The surface this antibody Fv covers is mostly helical, edged by loops, and rich in arginine and histidine, with a few hydrophobic side chains among them. It belongs to a DUF2218 domain-containing protein from Acinetobacter. The structures and outcomes that follow are all model predictions, and none has been checked by experiment.

The target sequence: MKTTTQISTPQSTRIAKRLVNHWKHKFEVTETLSDSTPVFQIQLHAALVTLSPQPEFLDVSILSQDASADLEKLESVVLDHLIRMGQEPLEAKWKRDSE

The starting design: VH: QVQLQQSGAELVKPGASVKLSCKASGYTFSTSFLYWVKQRPGQGLEWIGEIDIGLGILNFNEKFKSKATLTVDKSSSTAYMQLSSLTSEDSAVYYCTRSGDVDYWGQGTLVTVSA VL: DIQMTQSPASLSVSVGETVTITCRASENGDLLVAWYQQKQGKSPQLLVYATDKLEDGVPSRFSGSGSGTQYSLKINSLQSEDFGSYYCQHNTDVPFTFGGGTKLEIK

Computed backbone of the complex, before any changes:
């Protein structure tokens, strides 16, 4: 099950890098480049989080790797972390893909 | 309304342990962060450590790593800090605070270590 | 770990004056700095978060600013209720260290 959101923020790269720094001590992080912009993948216990920062927004995806996972809780955990990293109120409208 | 209600004052003897509580309401506790702060009388604020409740990750100020034990009970939305091997240096007010886009503080718990 | 060096340690000023309190960070970066006011016997109260954002309900005479290693809290037109202790804190990454504090007293 995959869920995605696009979060409007001028701090997209800063938020992504801070979240990576917070999580890298516990979880495996992979960084790649897309059009000279970093894309981060963080392997949580049973979910893969992808952060794709753009100038005015942050693209976020969560791929649940456990069919019994509470996806709504995963969405809340990720959003709360992003809010803390940016110290601004952020809104997410999650869209769950039919997969 | 976000509220952090801390347990009452403690008078304890040197060498003992004490467990302080911080009960949260008015927000989603299970996905949040909570940290603890020490303030000795007439002195500044010291950050002790935090728990990333959603992921179960602990982070400590190295000064307090062997002094403080941080736990949570998600079902009661309560965070705990146990202080071990108490000395007079541990006499202080201890605050819990919820961390997010803005921080919210508990009222503080006074711990007095006296023979 | 990022250390915050706050100055001055104390300040004696009159109502109506403008006050600036500074914190210097031990590392150059894009820090998120919070400023707190603490009255005797009370919990700290948030004034400014994310370096320059004013907490709801805080009077507009308070402002925060800074970048790199230097961060400041400014109080314009000081009022009698503004006396107390002030602390900076960085909220960038753990540990979230505090500055040493500034005691603001009536002259």
């Amino acid at each position: 099950m995959k869920t995605t959101t696009q979060i409007s923020t001028p701090q997209s790269t800063r938020i992504a890098k801070r979240l990576v720094n917070h999580w890298k001590h516990k979880f495996e992080v992979t960084e790649t480049l897309s059009d000279s912009t970093p894309v981060f993948q963080i392997q949580l216990h049973a979910a893969l989080v992808t952060l794709s920062p753009q100038p005015e927004f942050l693209d976020v995806s969560i791929l649940s790797q456990d069919a019994s996972a509470d996806l709504e809780k995963l969405e809340s955990v990720v959003l709360d972390h992003l809010i803390r990293m940016g110290q601004e109120p952020l809104e997410a409208k999650w869209k769950r893909d039919s997969e | 309304q976000v509220q952090l209600q801390q347990s009452g004052a403690e008078l304890v003897k040197p060498g003992a342990s004490v467990k302080l509580s911080c009960k949260a309401s008015g927000y989603t506790f299970s996905t949040s962060f909570l940290y603890w702060v020490k303030q000795r009388p007439g002195q500044g604020l010291e950050w002790i450590g935090e728990i990333d409740i959603g992921l179960g990750i602990l982070n400590f100020n190295e000064k307090f790593k062997s002094k403080a034990t941080l736990t949570v009970d998600k079902s009661s939305s309560t965070a705990y800090m146990q202080l071990s091997s108490l000395t007079s240096e541990d006499s202080a007010v201890y605050y819990c605070t919820r961390s997010g886009d803005v921080d919210y503080w508990g009222q503080g718990t006074l711990v007095t270590v006296s023979a | 770990d990022i250390q915050m060096t706050q100055s001055p340690a104390s300040l004696s000023v009159s109502v109506g004056e403008t006050v600036t309190i500074t914190c210097r960070a031990s590392e150059n970066g894009d820090l998120l700095v919070a400023w707190y006011q603490q009255k005797q016997g009370k919990s700290p109260q948030l004034l400014v978060y994310a370096t320059d954002k004013l907490e709801d309900g805080v009077p507009s005479r308070f402002s925060g600013s800074g970048s790199g290693t230097q961060y400041s809290l400014k109080i314009n037109s000081l009022q009698s209720e503004d006396f107390g202790s002030y602390y900076c804190q960085h909220n960038t990454d753990v540990p979230f260290t505090f500055g040493g504090g500034t005691k603001l007293e009536i002259k």

Numbering runs sequentially along each chain. Antibody residues carry VH or VL, and the others belong to the target. Each step is compared with the parent, the best design so far.

What happens if VH Glu50 goes to Asp and VH Gly100 to Arg? VH Glu50 forms a salt bridge with the target's Arg84, while VH Gly100, in CDR-H3, grazes Arg84 and Gln87. The variant is predicted to bind more weakly, and the model cannot place it with confidence. A shorter acid may fall short of Arg84, and a new arginine may repel it, but this step cannot separate the two.

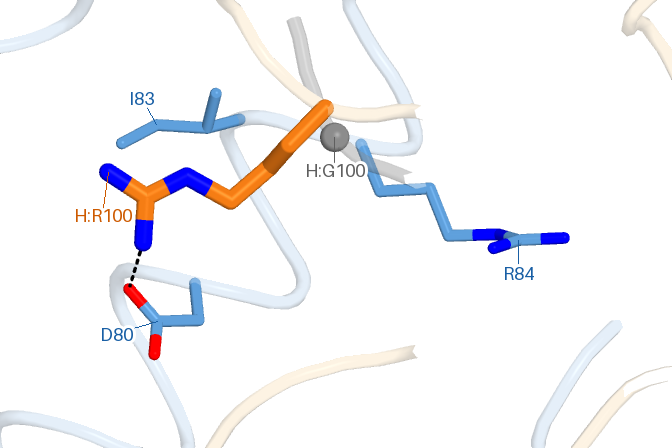
VH Gly100 to Arg near Asp80, Ile83 and Arg84, with the old side chain gray, the new one orange and the target blue. Dashes in these pictures mark polar contacts in a single prediction; the description keeps to bonds found in a majority of the models.

How about VH Glu50 to Val with VL Phe96 to Asn? Both old residues meet Arg84, the glutamate by charge and the CDR-L3 phenylalanine by packing. This pair comes out behind in the prediction, with no reliable pose. Arginine pairs well with acids and aromatic rings, so either loss could be responsible.

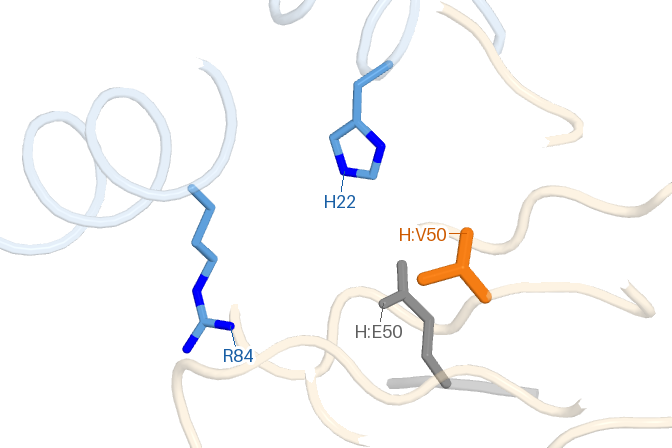
VH Glu50 to Val, shown with His22 and Arg84.

What does VH Asp52 to Pro do? This CDR-H2 aspartate hydrogen bonds to His22 and His81. Predicted affinity decreases, and the binding geometry becomes uncertain. Proline has no polar side chain to offer the histidines, and it may also distort the loop.

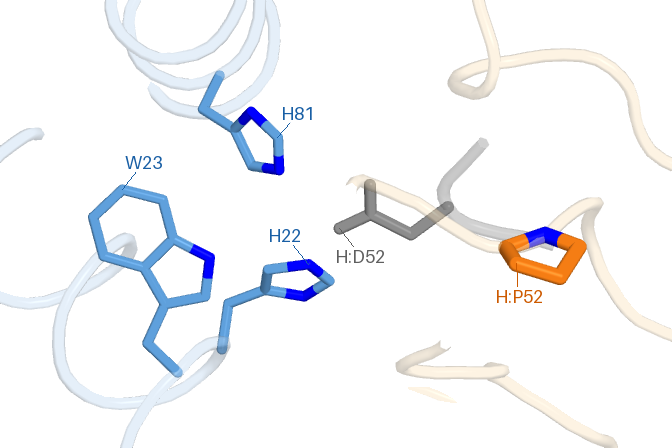
VH Asp52 to Pro, laid onto the parent's pose, with His22, Trp23 and His81.

Suppose the only change is VL Phe96 to Glu, putting an acid where the ring packs against Arg84? The design is less likely to bind, by the model, which finds no convincing arrangement for it. Opposite charges look attractive, but Arg84 already has VH Glu50, and the ring probably supplies a packing surface that a polar side chain cannot.

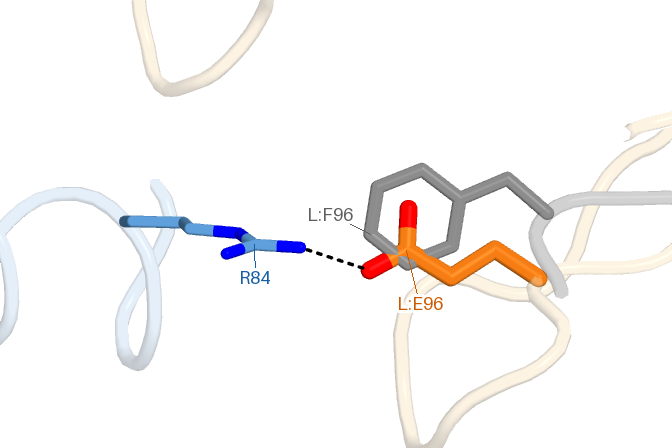
VL Phe96 to Glu beside Arg84.

What follows from VH Leu55 to Arg together with VL Asp30 to Gln? The leucine, in CDR-H2, rests against Trp23, Phe27, Val77 and His81. The aspartate, in CDR-L1, packs on Arg14 and makes a backbone hydrogen bond with it. These changes are expected to reduce affinity, and no dependable pose emerges. One puts a charge into a hydrophobic patch and the other removes an acid beside an arginine, so both are suspects.

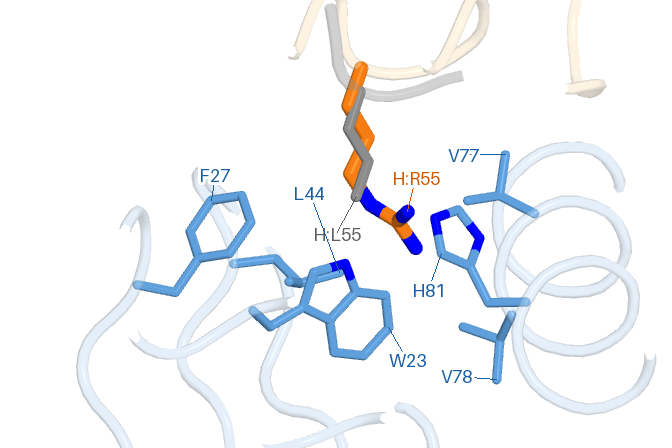
VH Leu55 to Arg, laid onto the parent's pose, among Trp23, Phe27, Leu44, Val77, Val78 and His81.

And VH Thr31 to Phe? This CDR-H1 threonine lies against Ser76 and Val77 and hydrogen bonds to Asp80. The model predicts weaker binding and is unsure how the partners would meet. Phenylalanine lacks the hydroxyl and is probably too bulky so close to the target helix.

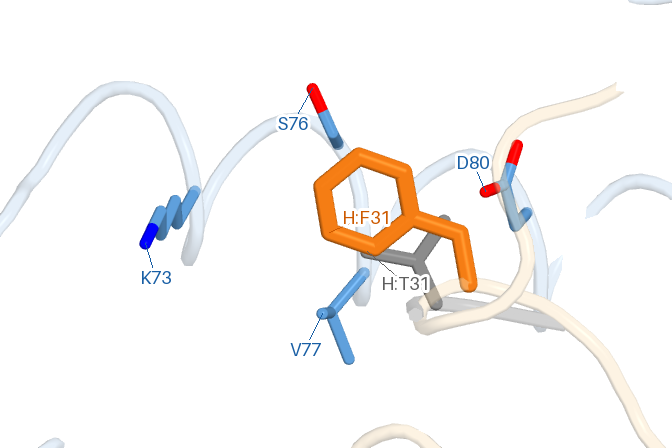
VH Thr31 to Phe, with Lys73, Ser76, Val77 and Asp80.

What of VH Gly100 to Glu, where the glycine just brushes Arg84 and Gln87? The variant falls behind the parent in the prediction and has no trustworthy pose. Designs with either charge here have now lost ground, which suggests that the position needs glycine's small size or backbone freedom.

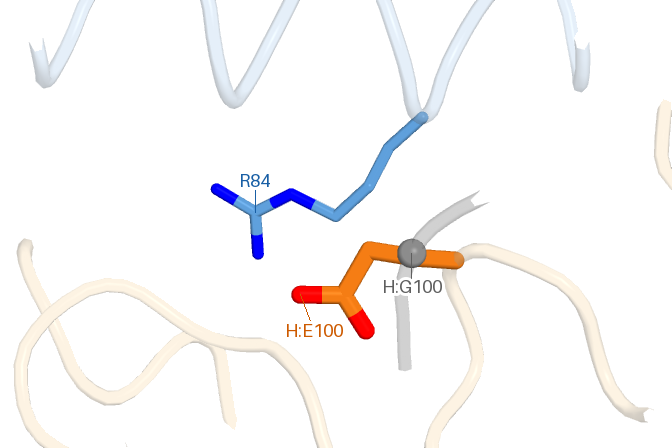
VH Gly100 to Glu next to Arg84.

Where do VH Thr31 to Ser and VH Asp103 to Gln lead? The threonine touches Ser76, Val77 and Asp80, while the CDR-H3 aspartate has no steady target contact. Predicted affinity increases greatly, and both changes enter the new parent. VH Ser31 keeps the threonine's contacts, and VH Gln103 only skims Gln87. Elsewhere, VH Asp101 now packs on Gln87, VL Asn91 hydrogen bonds to it, and VL Asp93 hydrogen bonds to His22, though VL Leu32 leaves Arg14. The interface seems to resettle, but neither change can yet take the credit.

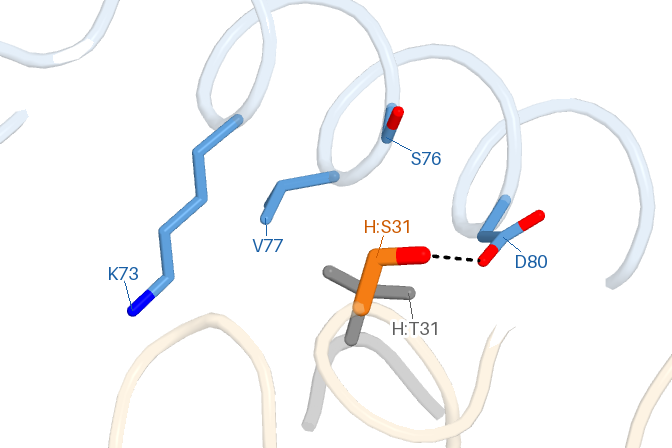
VH Thr31 to Ser, with Lys73, Ser76, Val77 and Asp80.

What does VH Ser31 to Thr show, with VH Gln103 retained? The serine packs on Ser76 and Val77 and bonds to Asp80. The reversal is predicted to bind more weakly, so serine does contribute in this background. Threonine makes the same contacts, which leaves the difference unexplained, although its extra methyl group may crowd the helix.

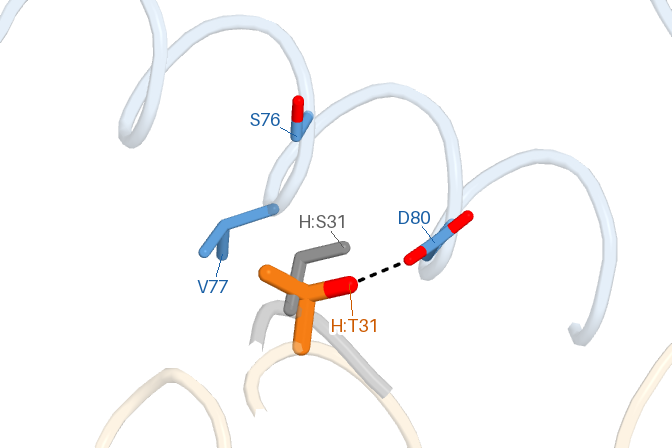
VH Ser31 to Thr against Ser76, Val77 and Asp80.

How does VL Val94 to Pro fare, given that this CDR-L3 valine hardly touches Arg84? It comes out far behind in the prediction. The proline makes no lasting target contact. VH Phe33 picks up His22 and Met85, and VH Asp52 bonds to His22, but packing is lost between VH Ser31 and Ser76, VH Ile57 and Phe27, and VH Asp101 and Gln87. Such scattered effects suggest that proline reshapes the loop and shifts the whole Fv.

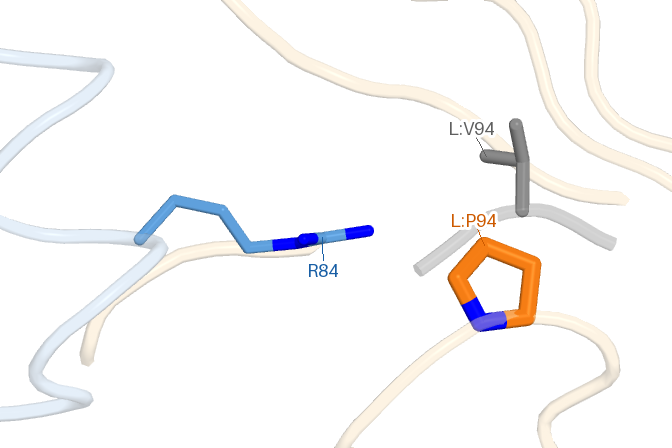
VL Val94 to Pro near Arg84.

What about VH Leu55 to Lys by itself, at the patch formed by Trp23, Phe27, Val77 and His81? The design is much less likely to bind, by the model, and cannot be confidently positioned. As with arginine earlier, the likely cost is burying a charge where leucine's hydrocarbon fits.

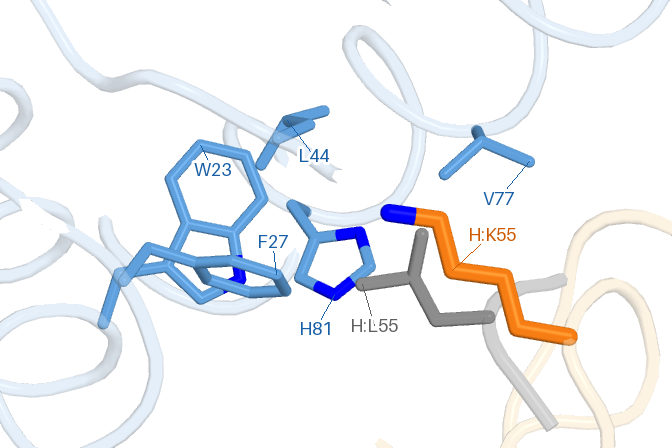
VH Leu55 to Lys, laid onto the parent's pose, among Trp23, Phe27, Leu44, Val77 and His81.

What comes of VH Thr28 to Ile, at a CDR-H1 position in glancing contact with Asp80? Predicted affinity decreases sharply. The isoleucine lightly touches Ser76 and Asp80. VL gains contacts with Arg14, Arg18 and Gln87, but VL Asp30 loses its backbone bond to Arg18, VH Ile57 leaves Phe27, and VH Asp101 leaves Gln87. These exchanges do not readily explain so large a drop.

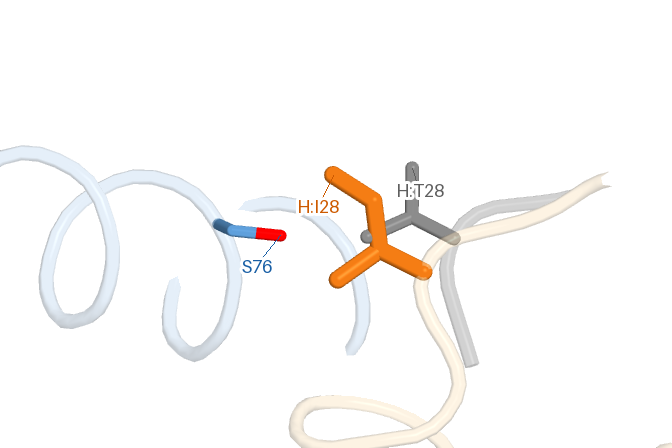
VH Thr28 to Ile beside Ser76.

How does the interface take VH Ile57 to Glu? This CDR-H2 isoleucine packs on Lys26 and Phe27. The variant is predicted to bind far more tightly and becomes the parent. The glutamate keeps that packing while adding a salt bridge to Lys26 and a hydrogen bond to His45, and VH Leu58 gains a backbone hydrogen bond with Lys26. Glutamate probably suits this spot because its stem can pack while its charged tip reaches polar partners.

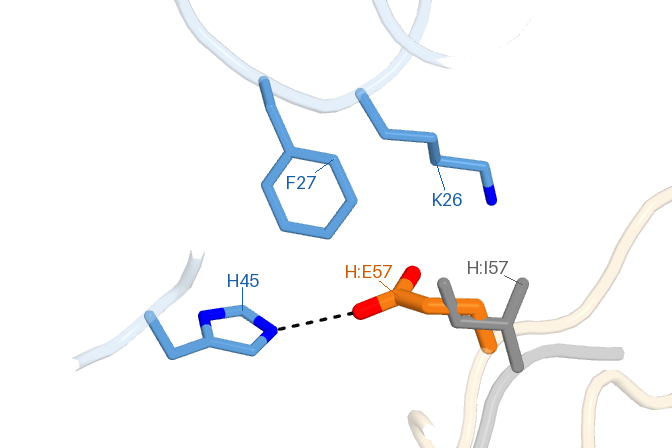
VH Ile57 to Glu, with Lys26, Phe27 and His45.

What results from VH Ser31 to Ala plus VL Leu32 to Tyr? The serine contacts Ser76, Val77 and Asp80, and the CDR-L1 leucine packs on Arg18 and Gln87. The pair is expected to reduce affinity substantially. Alanine keeps the packing but loses the bond to Asp80. Tyrosine packs on Arg14, Arg18, Gly86 and Gln87 and hydrogen bonds to Gln11, Arg18 and the Gly86 backbone, while VL Asn91 adds a backbone bond to Gln87. The missing hydroxyl, the larger ring or both may be at fault, and a richer set of contacts does not ensure a better prediction.

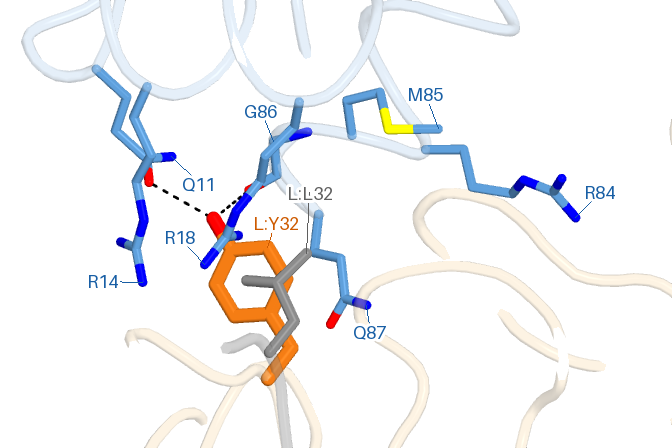
VL Leu32 to Tyr, with Gln11, Arg14, Arg18 and Arg84 through Gln87.

What is the effect of VH Asp52 to Asn, where the parent hydrogen bonds to His81? The model predicts much weaker binding and settles on no clear pose. Asparagine has nearly the same shape, so this result, alongside the proline, suggests that the carboxylate itself matters.

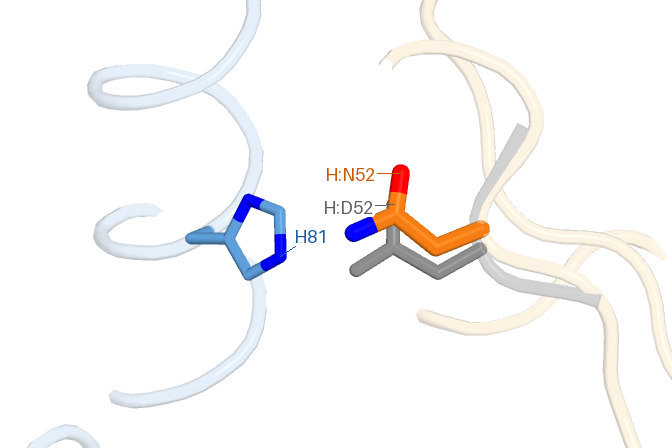
VH Asp52 to Asn, laid onto the parent's pose, beside His81.

And what of VH Asp101 to Gly? This CDR-H3 aspartate packs on Ile83, Gln87 and Glu88. The design comes out behind in the prediction. Glycine holds no steady contact, and a new backbone bond between VL Asn91 and Gln87 apparently does not make up for the lost packing.

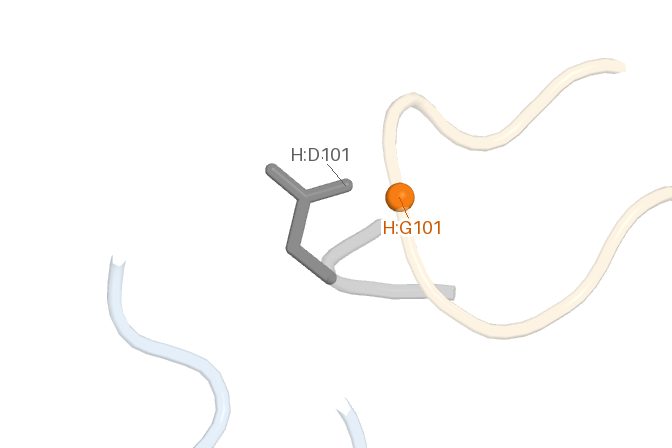
VH Asp101 to Gly, with the old binder laid onto the new pose and no target residue close enough to draw.

The best design overall carries VH Thr31 to Ser, VH Ile57 to Glu and VH Asp103 to Gln, with VL unchanged. It is predicted to bind far more tightly than the start, and the model is confident of its interface.

Its sequence: VH: QVQLQQSGAELVKPGASVKLSCKASGYTFSSSFLYWVKQRPGQGLEWIGEIDIGLGELNFNEKFKSKATLTVDKSSSTAYMQLSSLTSEDSAVYYCTRSGDVQYWGQGTLVTVSA VL: DIQMTQSPASLSVSVGETVTITCRASENGDLLVAWYQQKQGKSPQLLVYATDKLEDGVPSRFSGSGSGTQYSLKINSLQSEDFGSYYCQHNTDVPFTFGGGTKLEIK

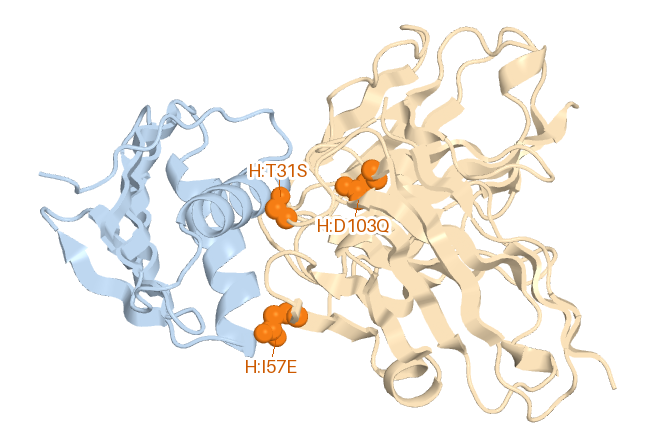
The final complex, with the target pale blue, the binder pale orange and the changed side chains as orange spheres.

What, then, does this target want? The predictions favor acids facing its basic residues and histidines: VH Glu57 at Lys26 and His45, VH Asp52 at His81 and, on less direct evidence, VH Glu50 at Arg84 and VL Asp30 at Arg14 and Arg18. They favor hydrophobic packing from VH Leu55 on Trp23, Phe27 and Val77, and an aromatic ring at VL Phe96 against Arg84. Beside Asp80 they prefer the small hydroxyl side chain of VH Ser31, and along Ile83, Gln87 and Glu88 they prefer to keep the packing of VH Asp101.

They argue against positive charge at VH position 55, bulk at VH positions 31 and 100, neutralizing VH Asp52, and trading the ring of VL Phe96 for an acid. Even lightly contacting positions deserve care, since proline at VL position 94 and isoleucine at VH position 28 each carry a large predicted cost.